Designing a nanobody against a RidA family protein

How can a binder cover a surface where oily side chains sit right beside charged ones? This site on a RidA family protein from Stutzerimonas nitrititolerans mixes both across helices and a loop. Shielding nonpolar groups from water is favorable, but burying a charge without a partner is costly.

The target sequence is: MDGVPVVLGRRSLPSAGADRHQRLPARIAGQGGETADGWLSALFCEQVRQALKNLCTAIEAVGGSPQQIAKLTVLIVDHSEARLQVFGEELVHALGRGPKPACTLIPVPRLALDGMLFEVEAVVLLDEV

The starting binder, a 124-residue nanobody, is: QVQLQESGGGLVQPGGSLRLSCAASGRTSSDSSMGWFRQAPGKGREFVASITGRGGAADYTDSVKGRFTISRDNAKNTMYLQMNNLKPEDTATYYCARADRTLRGGPGEGRYHWGQGTQVTVSS

Modelled complex:
């Protein structure tokens, strides 16, 4: 279930810099923890793991890599510091060590489907070549 | 080929404590998430607690926060649930589950190995 609505940034700048290696933002639609065949785990940690996998798959589908993530936004049902720790562990596993992208975490009352506990969206900076 | 065995259930008075164990045998991965679910008579199976495979971060349903503690001992291939300050509403059959992404299945229980359950009864 890999949705990839790609919204490239606005037109290049008219300056001399606009004719060079500009990075193009791509917006990756929010990914939940469902597998391709529609299974959604009851475990928060498994939903996070799957959502991050889905995110990486969507990024790769538009020619990017997870190392090009500039911003994450995550939505968490019934957020707690315990769930923050789970998210942090899964993020390190998915992206490796090193600087993490800017991330906004938003506690929410619920997500689109019953049983959804986690959703992540990203802005990725793609290389123009 | 993974088998899970729960133990440690029993009858206890309100305010008491129990420690559940879930021993795994067969091929397992240290990266697998594990969890406890419970099912009271006439109700569906509900999430209680989970623990990640690598870092051991834990998550709990609201009604057990502060009273229950999940842990794992990877050397013994065993997960534990320490249940303190037990209440009558905690009465249920408790099941351990281990995630296994190599399993195929539809919604629900298709991606877990399940134990057979252990009964916890809190009677005033």
């Amino acid at each position: 279930m890999d949705g990839v609505p790609v919204v490239l940034g606005r037109r290049s700048l008219p300056s001399a810099g606009a004719d060079r290696h500009q990075r193009l933002p791509a917006r990756i639609a929010g990914q939940g923890g469902e597998t391709a065949d529609g299974w959604l785990s009851a475990l928060f940690c498994e939903q996070v793991r799957q959502a991050l996998k889905n995110l990486c798959t969507a990024i790769e589908a538009v020619g990017g890599s997870p190392q090009q993530i500039a911003k994450l936004t995550v939505l968490i049902v019934d957020h707690s510091e315990a769930r923050l720790q789970v998210f942090g562990e899964e993020l390190v596993h998915a992206l490796g060590r090193g600087p993490k992208p800017a991330c906004t975490l938003i506690p929410v009352p619920r997500l689109a489907l019953d049983g959804m506990l986690f959703e992540v969206e990203a802005v990725v900076l793609l290389d123009e070549v | 080929q993974v088998q899970l065995q729960e133990s440690g259930g029993g009858l206890v008075q309100p305010g008491g404590s129990l420690r559940l164990s879930c021993a795994a045998s067969g091929r397992t991965s240290s990266d697998s998430s594990m969890g406890w679910f419970r099912q009271a008579p006439g109700k569906g199976r509900e999430f209680v607690a989970s623990i990640t495979g690598r870092g051991g971060a834990a998550d709990y349903t609201d009604s057990v926060k502060g009273r229950f503690t999940i842990s794992r001992d990877n050397a013994k291939n065993t997960m534990y649930l320490q249940m303190n300050n037990l209440k009558p509403e905690d009465t249920a059959t408790y099941y351990c589950a281990r995630a296994d992404r190599t399993l195929r299945g539809g919604p629900g229980e298709g991606r877990y190995h399940w134990g057979q359950g252990t009964q916890v009864t809190v009677s005033s």

Every structure and outcome here is computed, and none comes from a binding measurement. Numbering is sequential along each chain, and CDR1, CDR2 and CDR3 are the nanobody's variable loops.

What happens on changing the binder's glycine 55 to arginine and glycine 105 to tyrosine? Gly55 in CDR2 grazes target Glu89, while Gly105 in CDR3 has no steady partner. The mutant is a poorer predicted binder, so the starting design remains the baseline. No reliable bound structure emerges to show which replacement is responsible.

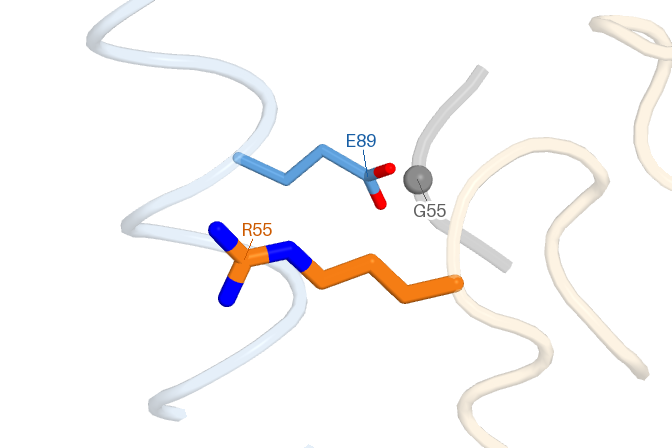
Glycine 55 to arginine near target Glu89, with the old side chain gray, the new one orange and target residues blue. These views use one predicted model apiece and draw its polar contacts as dashes; only those that persist from model to model count as bonds in the text.

What about alanine 58 to threonine with alanine 99 to histidine? Ala58 in CDR2 brushes target Ala82 and Val86, and Ala99 in CDR3 rests against target Glu46. The pair is predicted to be tolerated, without a gain, and is not kept. His99 reaches target Trp39 and hydrogen bonds to Glu46, but these added contacts bring no evident benefit.

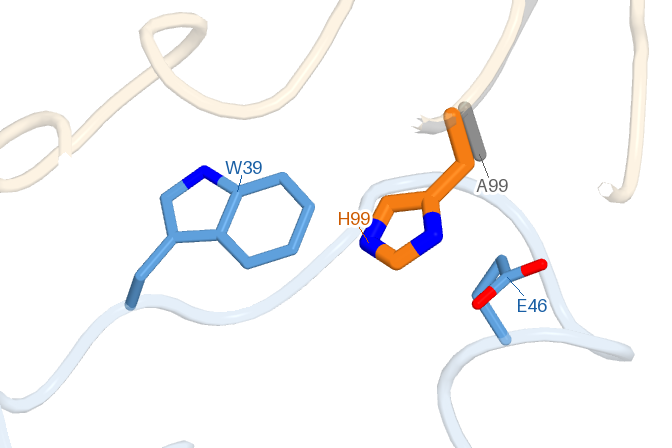
Alanine 99 to histidine, with target Trp39 and Glu46.

How does the binder respond to glycine 55 to isoleucine and glycine 108 to arginine? Gly55 lies at the edge of target Glu89, and Gly108 in CDR3 makes no lasting contact. Predicted affinity stays about level, and the baseline stands. Ile55 meets target Gln85 and Glu89, and binder Arg54 and Arg101 gain salt bridges, but lost CDR1 contacts with target Glu46 and Arg49 may offset this.

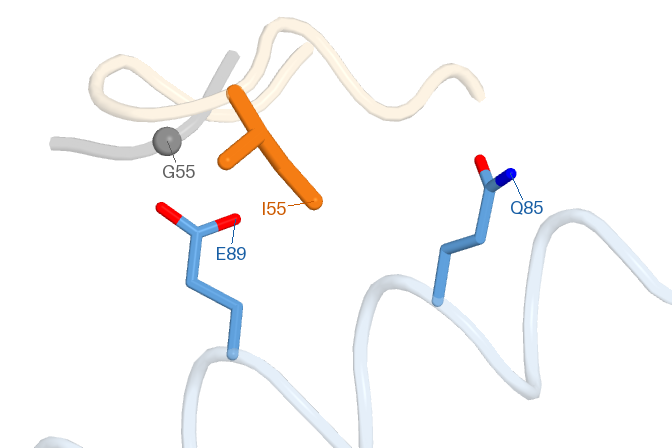
Glycine 55 to isoleucine, with target Gln85 and Glu89.

What comes of combining methionine 34 to serine, alanine 58 to serine, glycine 105 to tyrosine and arginine 111 to lysine? Met34 in CDR1 skims target Leu43, Ala58 is peripheral and Gly105 unengaged. Arg111 in CDR3 forms a salt bridge with target Asp37 and leans on Trp39. The combination is expected to reduce affinity and is dropped. The mutant cannot be placed confidently, leaving the cause open.

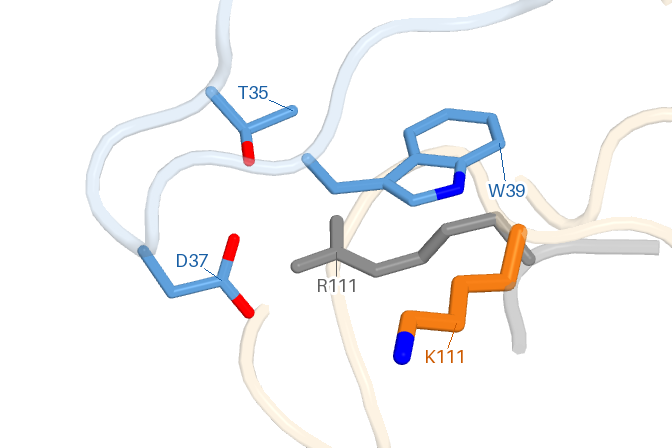
Arginine 111 to lysine, with target Thr35, Asp37 and Trp39.

And glycine 105 to leucine with arginine 111 to histidine? Again, only the arginine has steady target partners, Asp37 and Trp39. This mutant is predicted to be damaging and is set aside, with no dependable model of its complex. A shorter, mostly neutral histidine would probably lose the salt bridge, though the loop may also need the flexibility of Gly105.

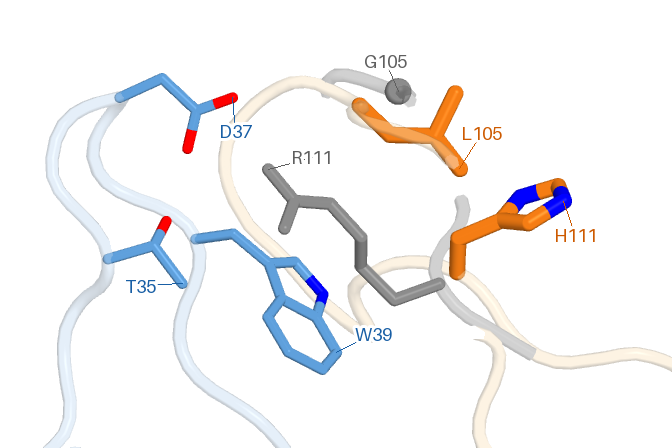
Arginine 111 to histidine and glycine 105 to leucine, with target Thr35, Asp37 and Trp39.

What follows from aspartate 59 to isoleucine, alanine 99 to histidine, leucine 103 to proline and glycine 110 to glutamate? Asp59 in CDR2 forms a salt bridge with target Arg83, and Ala99 touches target Glu46. Leu103 and Gly110 in CDR3 have no steady contacts. The mutant is a better predicted binder and becomes the baseline, carrying all four replacements forward.

Ile59 nestles against target Phe44, Ala82, Arg83 and Val86, while His99 again engages target Trp39 and Glu46. Some contacts disappear, including the hydrogen bond from binder Thr52 to target Glu89. Covering a largely nonpolar patch plausibly outweighs a surface salt bridge, although no replacement is tested alone.

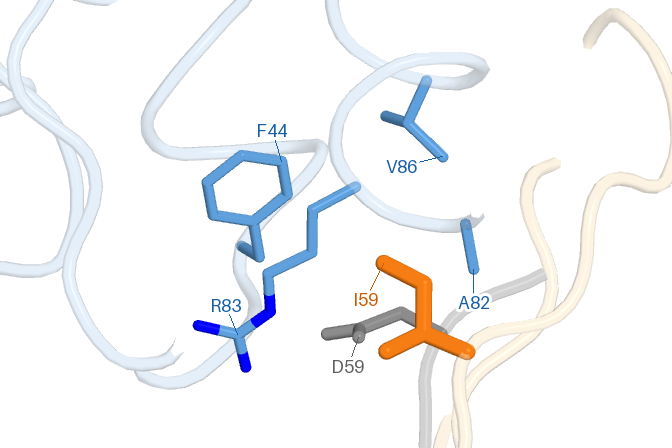
Aspartate 59 to isoleucine, with target Phe44, Ala82, Arg83 and Val86.

How does this baseline take aspartate 31 to threonine and isoleucine 59 to aspartate? Asp31 in CDR1 holds target Arg49 through a salt bridge and a backbone hydrogen bond, and Ile59 covers the patch around target Phe44. Predicted affinity falls sharply, and neither replacement is kept. The bound arrangement is uncertain, but returning a charge to that patch is a plausible cost.

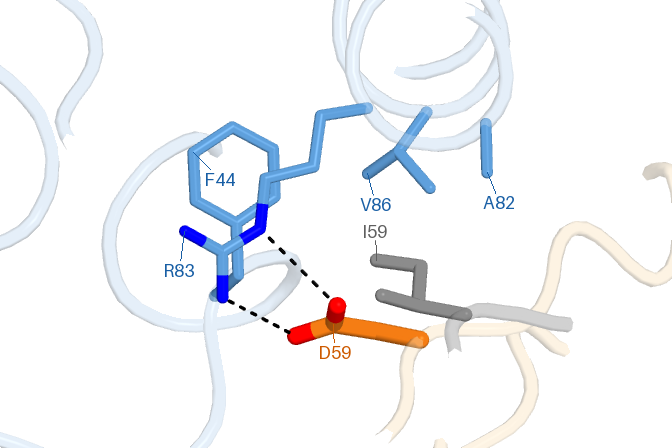
Isoleucine 59 to aspartate, with target Phe44, Ala82, Arg83 and Val86.

What if isoleucine 59 to aspartate comes with histidine 99 to alanine? Ile59 sits on the same patch, and His99 contacts target Trp39 and Glu46. These reversals are predicted to be damaging, so the baseline holds. No trustworthy complex results, but Pro103 and Glu110 apparently cannot sustain the earlier gain by themselves.

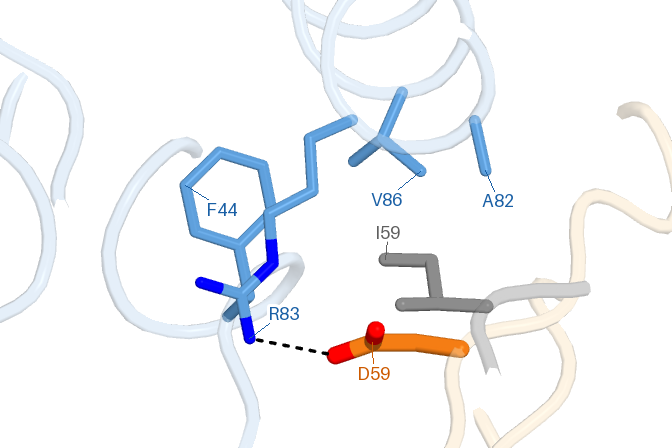
Isoleucine 59 to aspartate, beside target Phe44, Ala82, Arg83 and Val86.

What is the effect of alanine 58 to threonine with tyrosine 112 to glutamine? Ala58 just reaches target Ala82, while Tyr112 in CDR3 lies against target Trp39, Ala42 and Leu43. The pair is expected to enhance affinity greatly, and both enter the baseline. Gln112 keeps those contacts and hydrogen bonds to target Ser41 and the Ala42 backbone, as tyrosine does in the starting design but not in the preceding baseline. Thr58 remains peripheral, so glutamine is the likelier contributor, though it is not isolated.

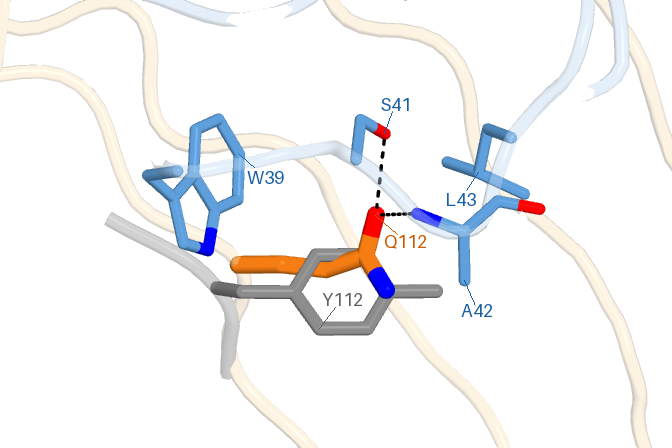
Tyrosine 112 to glutamine, with target Trp39, Ser41, Ala42 and Leu43.

Where do threonine 58 to tyrosine and histidine 99 to lysine lead? Thr58 brushes target Ala82, and His99 rests on target Trp39 and Glu46. The result is a far poorer predicted binder and is discarded. Without a credible bound structure, either the bulky ring at 58 or the flexible, charged chain at 99 could be at fault.

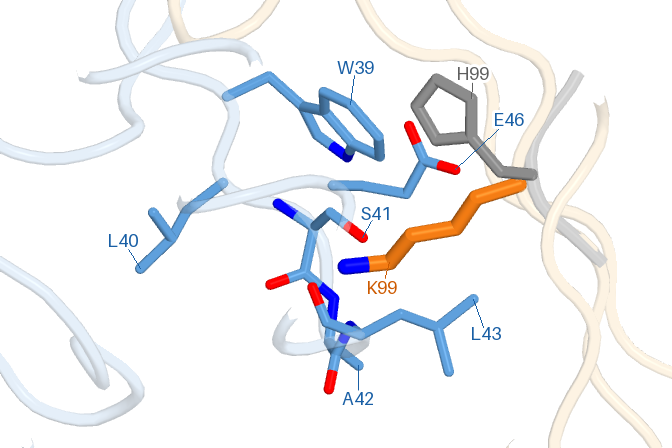
Histidine 99 to lysine, overlaid on the baseline's pose, with target residues including Trp39, Leu43 and Glu46.

How about aspartate 31 to serine with glutamine 112 to tyrosine? Asp31 pairs with target Arg49, and Gln112 hydrogen bonds to target Ser41 and Ala42. The mutant is predicted to be strongly damaging and is not adopted. Ser31 only grazes target Glu46 and Arg49, and Tyr112 fits against the loop without hydrogen bonding. Polar contacts vanish at both positions, so both may contribute.

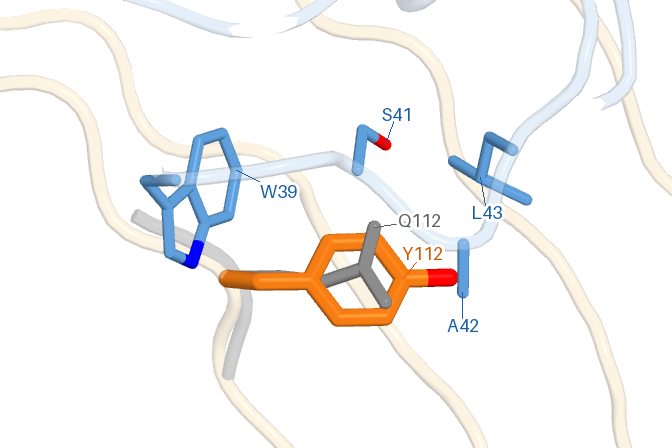
Glutamine 112 to tyrosine, with target Trp39, Ser41, Ala42 and Leu43.

What about aspartate 31 to threonine with glutamine 112 to aspartate? The same links are at stake, to target Arg49 and to the loop from Trp39 to Leu43. This pair is predicted to be advantageous and becomes the baseline. Thr31 gives up the salt bridge but keeps the backbone hydrogen bond. Asp112 covers less of the loop yet still bonds to target Ser41 and Ala42, and binder Arg111 regains its salt bridge with target Asp37.

Well-placed hydrogen bonds thus seem to matter more than bulk at 112. Because Thr31 is acceptable here, its earlier poor showing alongside Asp59 more likely reflects position 59.

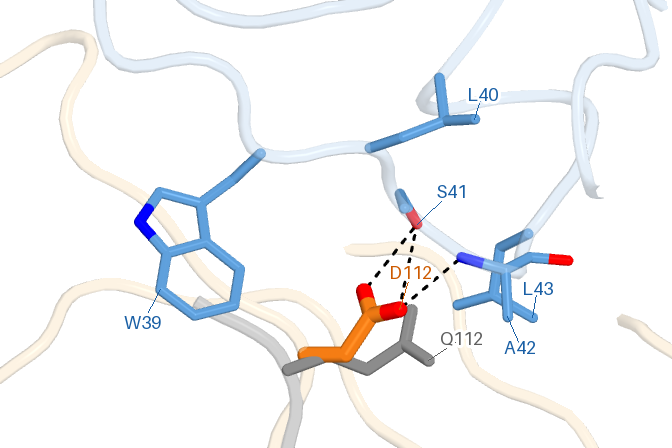
Glutamine 112 to aspartate, with target Trp39 through Leu43.

What results from threonine 52 to serine, arginine 54 to phenylalanine, isoleucine 59 to alanine and aspartate 112 to glutamate? In CDR2, Thr52 touches target Cys45 and Val86, Arg54 engages target Glu90 and His93, and Ile59 covers the nonpolar patch. Asp112 bonds to the target loop. The set is expected to reduce affinity severely and is rejected. No convincing placement is found, so reduced nonpolar contact, a lost salt bridge and an overlong acid all remain possible causes.

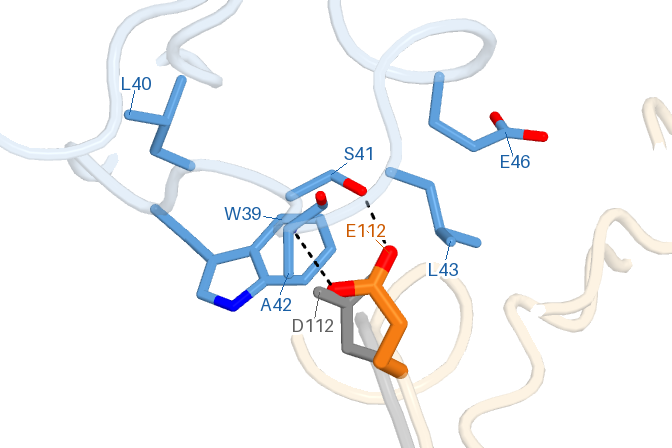
Aspartate 112 to glutamate, with target Trp39 through Leu43 and Glu46.

How do serine 32 to leucine and threonine 58 to aspartate fare? Ser32 in CDR1 lightly touches target Glu46 and Arg49, as Thr58 does target Ala82. The mutant is a poorer predicted binder, leaving the baseline unchanged. Leu32 presses against target Arg49, but binder Thr31 loses its backbone hydrogen bond to that residue. This loss, or the new charge of Asp58 near target Ala82, may outweigh the added contact.

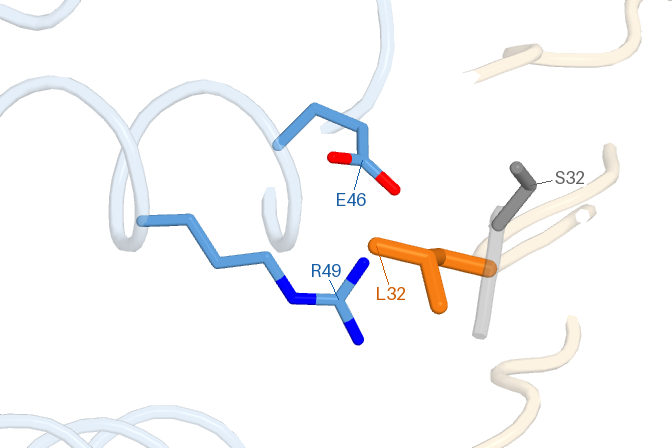
Serine 32 to leucine, with target Glu46 and Arg49.

What happens with serine 32 to asparagine and isoleucine 59 to tryptophan? Ser32 skirts target Glu46 and Arg49, while Ile59 fits against target Phe44, Ala82, Arg83 and Val86. A large drop in affinity is predicted, and the pair is left behind. Trp59 retains only target Ala82, Asn32 has no steady partner, and binder Thr31 and Ser33 lose backbone hydrogen bonds. Tryptophan may be too large to settle into the patch, though asparagine could also disturb CDR1.

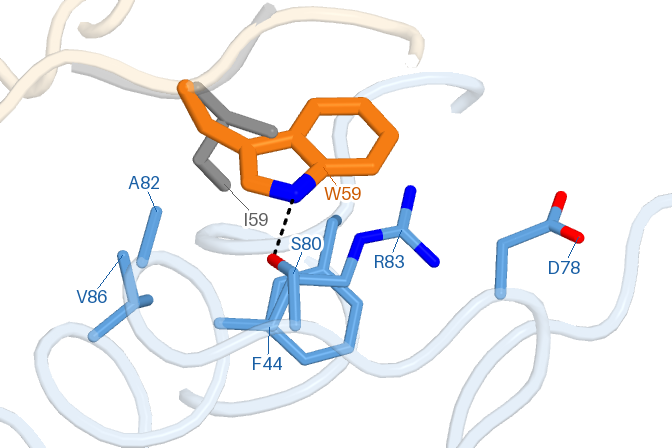
Isoleucine 59 to tryptophan, with target residues including Phe44, Ala82, Arg83 and Val86.

And serine 32 to threonine with glycine 53 to alanine? Both Ser32 and CDR2's Gly53 graze target Arg49, and Ser32 also borders target Glu46. The replacements are predicted to be tolerated but are not carried forward. Thr32 just reaches target Glu46, and Ala53 makes no steady contact. The same CDR1 backbone hydrogen bonds are lost, perhaps balanced by binder Arg101 settling against target Arg49 despite their like charges, so losing those bonds need not be costly.

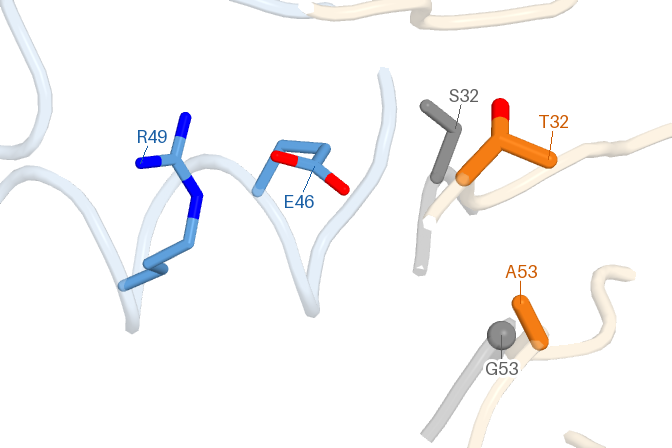
Serine 32 to threonine and glycine 53 to alanine, with target Glu46 and Arg49.

Which design comes out best overall? It carries Thr31, Thr58, Ile59, His99, Pro103, Glu110 and Asp112, and is a far better predicted binder than the start, with a confidently modelled interface.

Its sequence is: QVQLQESGGGLVQPGGSLRLSCAASGRTSSTSSMGWFRQAPGKGREFVASITGRGGATIYTDSVKGRFTISRDNAKNTMYLQMNNLKPEDTATYYCARHDRTPRGGPGEERDHWGQGTQVTVSS

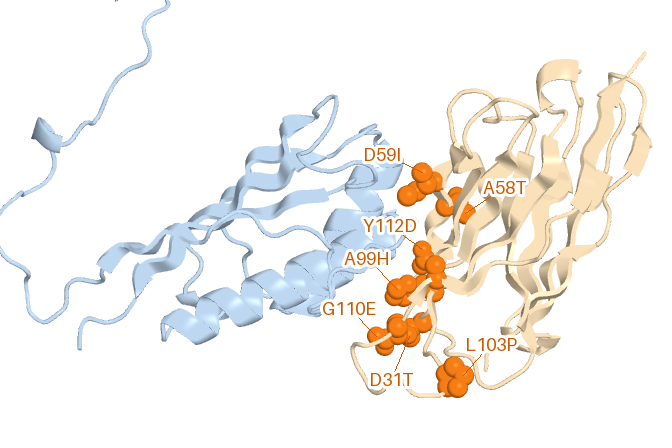
The final complex, with the target pale blue, the binder pale orange and side chains that differ from the start as orange spheres.

What, then, does this target want from a binder? The predictions favor a medium-sized nonpolar side chain, isoleucine, at binder position 59, against target Phe44, Ala82, Arg83 and Val86. At 112 they favor a hydrogen bond acceptor, aspartate or glutamine, facing target Ser41 and the Ala42 backbone. Around these, the favored design pairs binder Arg111 and Arg54 with target Asp37 and Glu90, respectively, and sets binder Ser33 and His99 against target Glu46. Binder Thr52 covers target Cys45 and Val86, and framework Phe37 and Trp114 meet target Ala42. A salt bridge from position 31 appears dispensable.

The predictions disfavor mutants with aspartate, alanine or tryptophan at 59, a return to tyrosine at 112, bulky residues at 105, or replacements of Arg111. Each of these comes with other replacements, so the preferences at single positions remain inferences.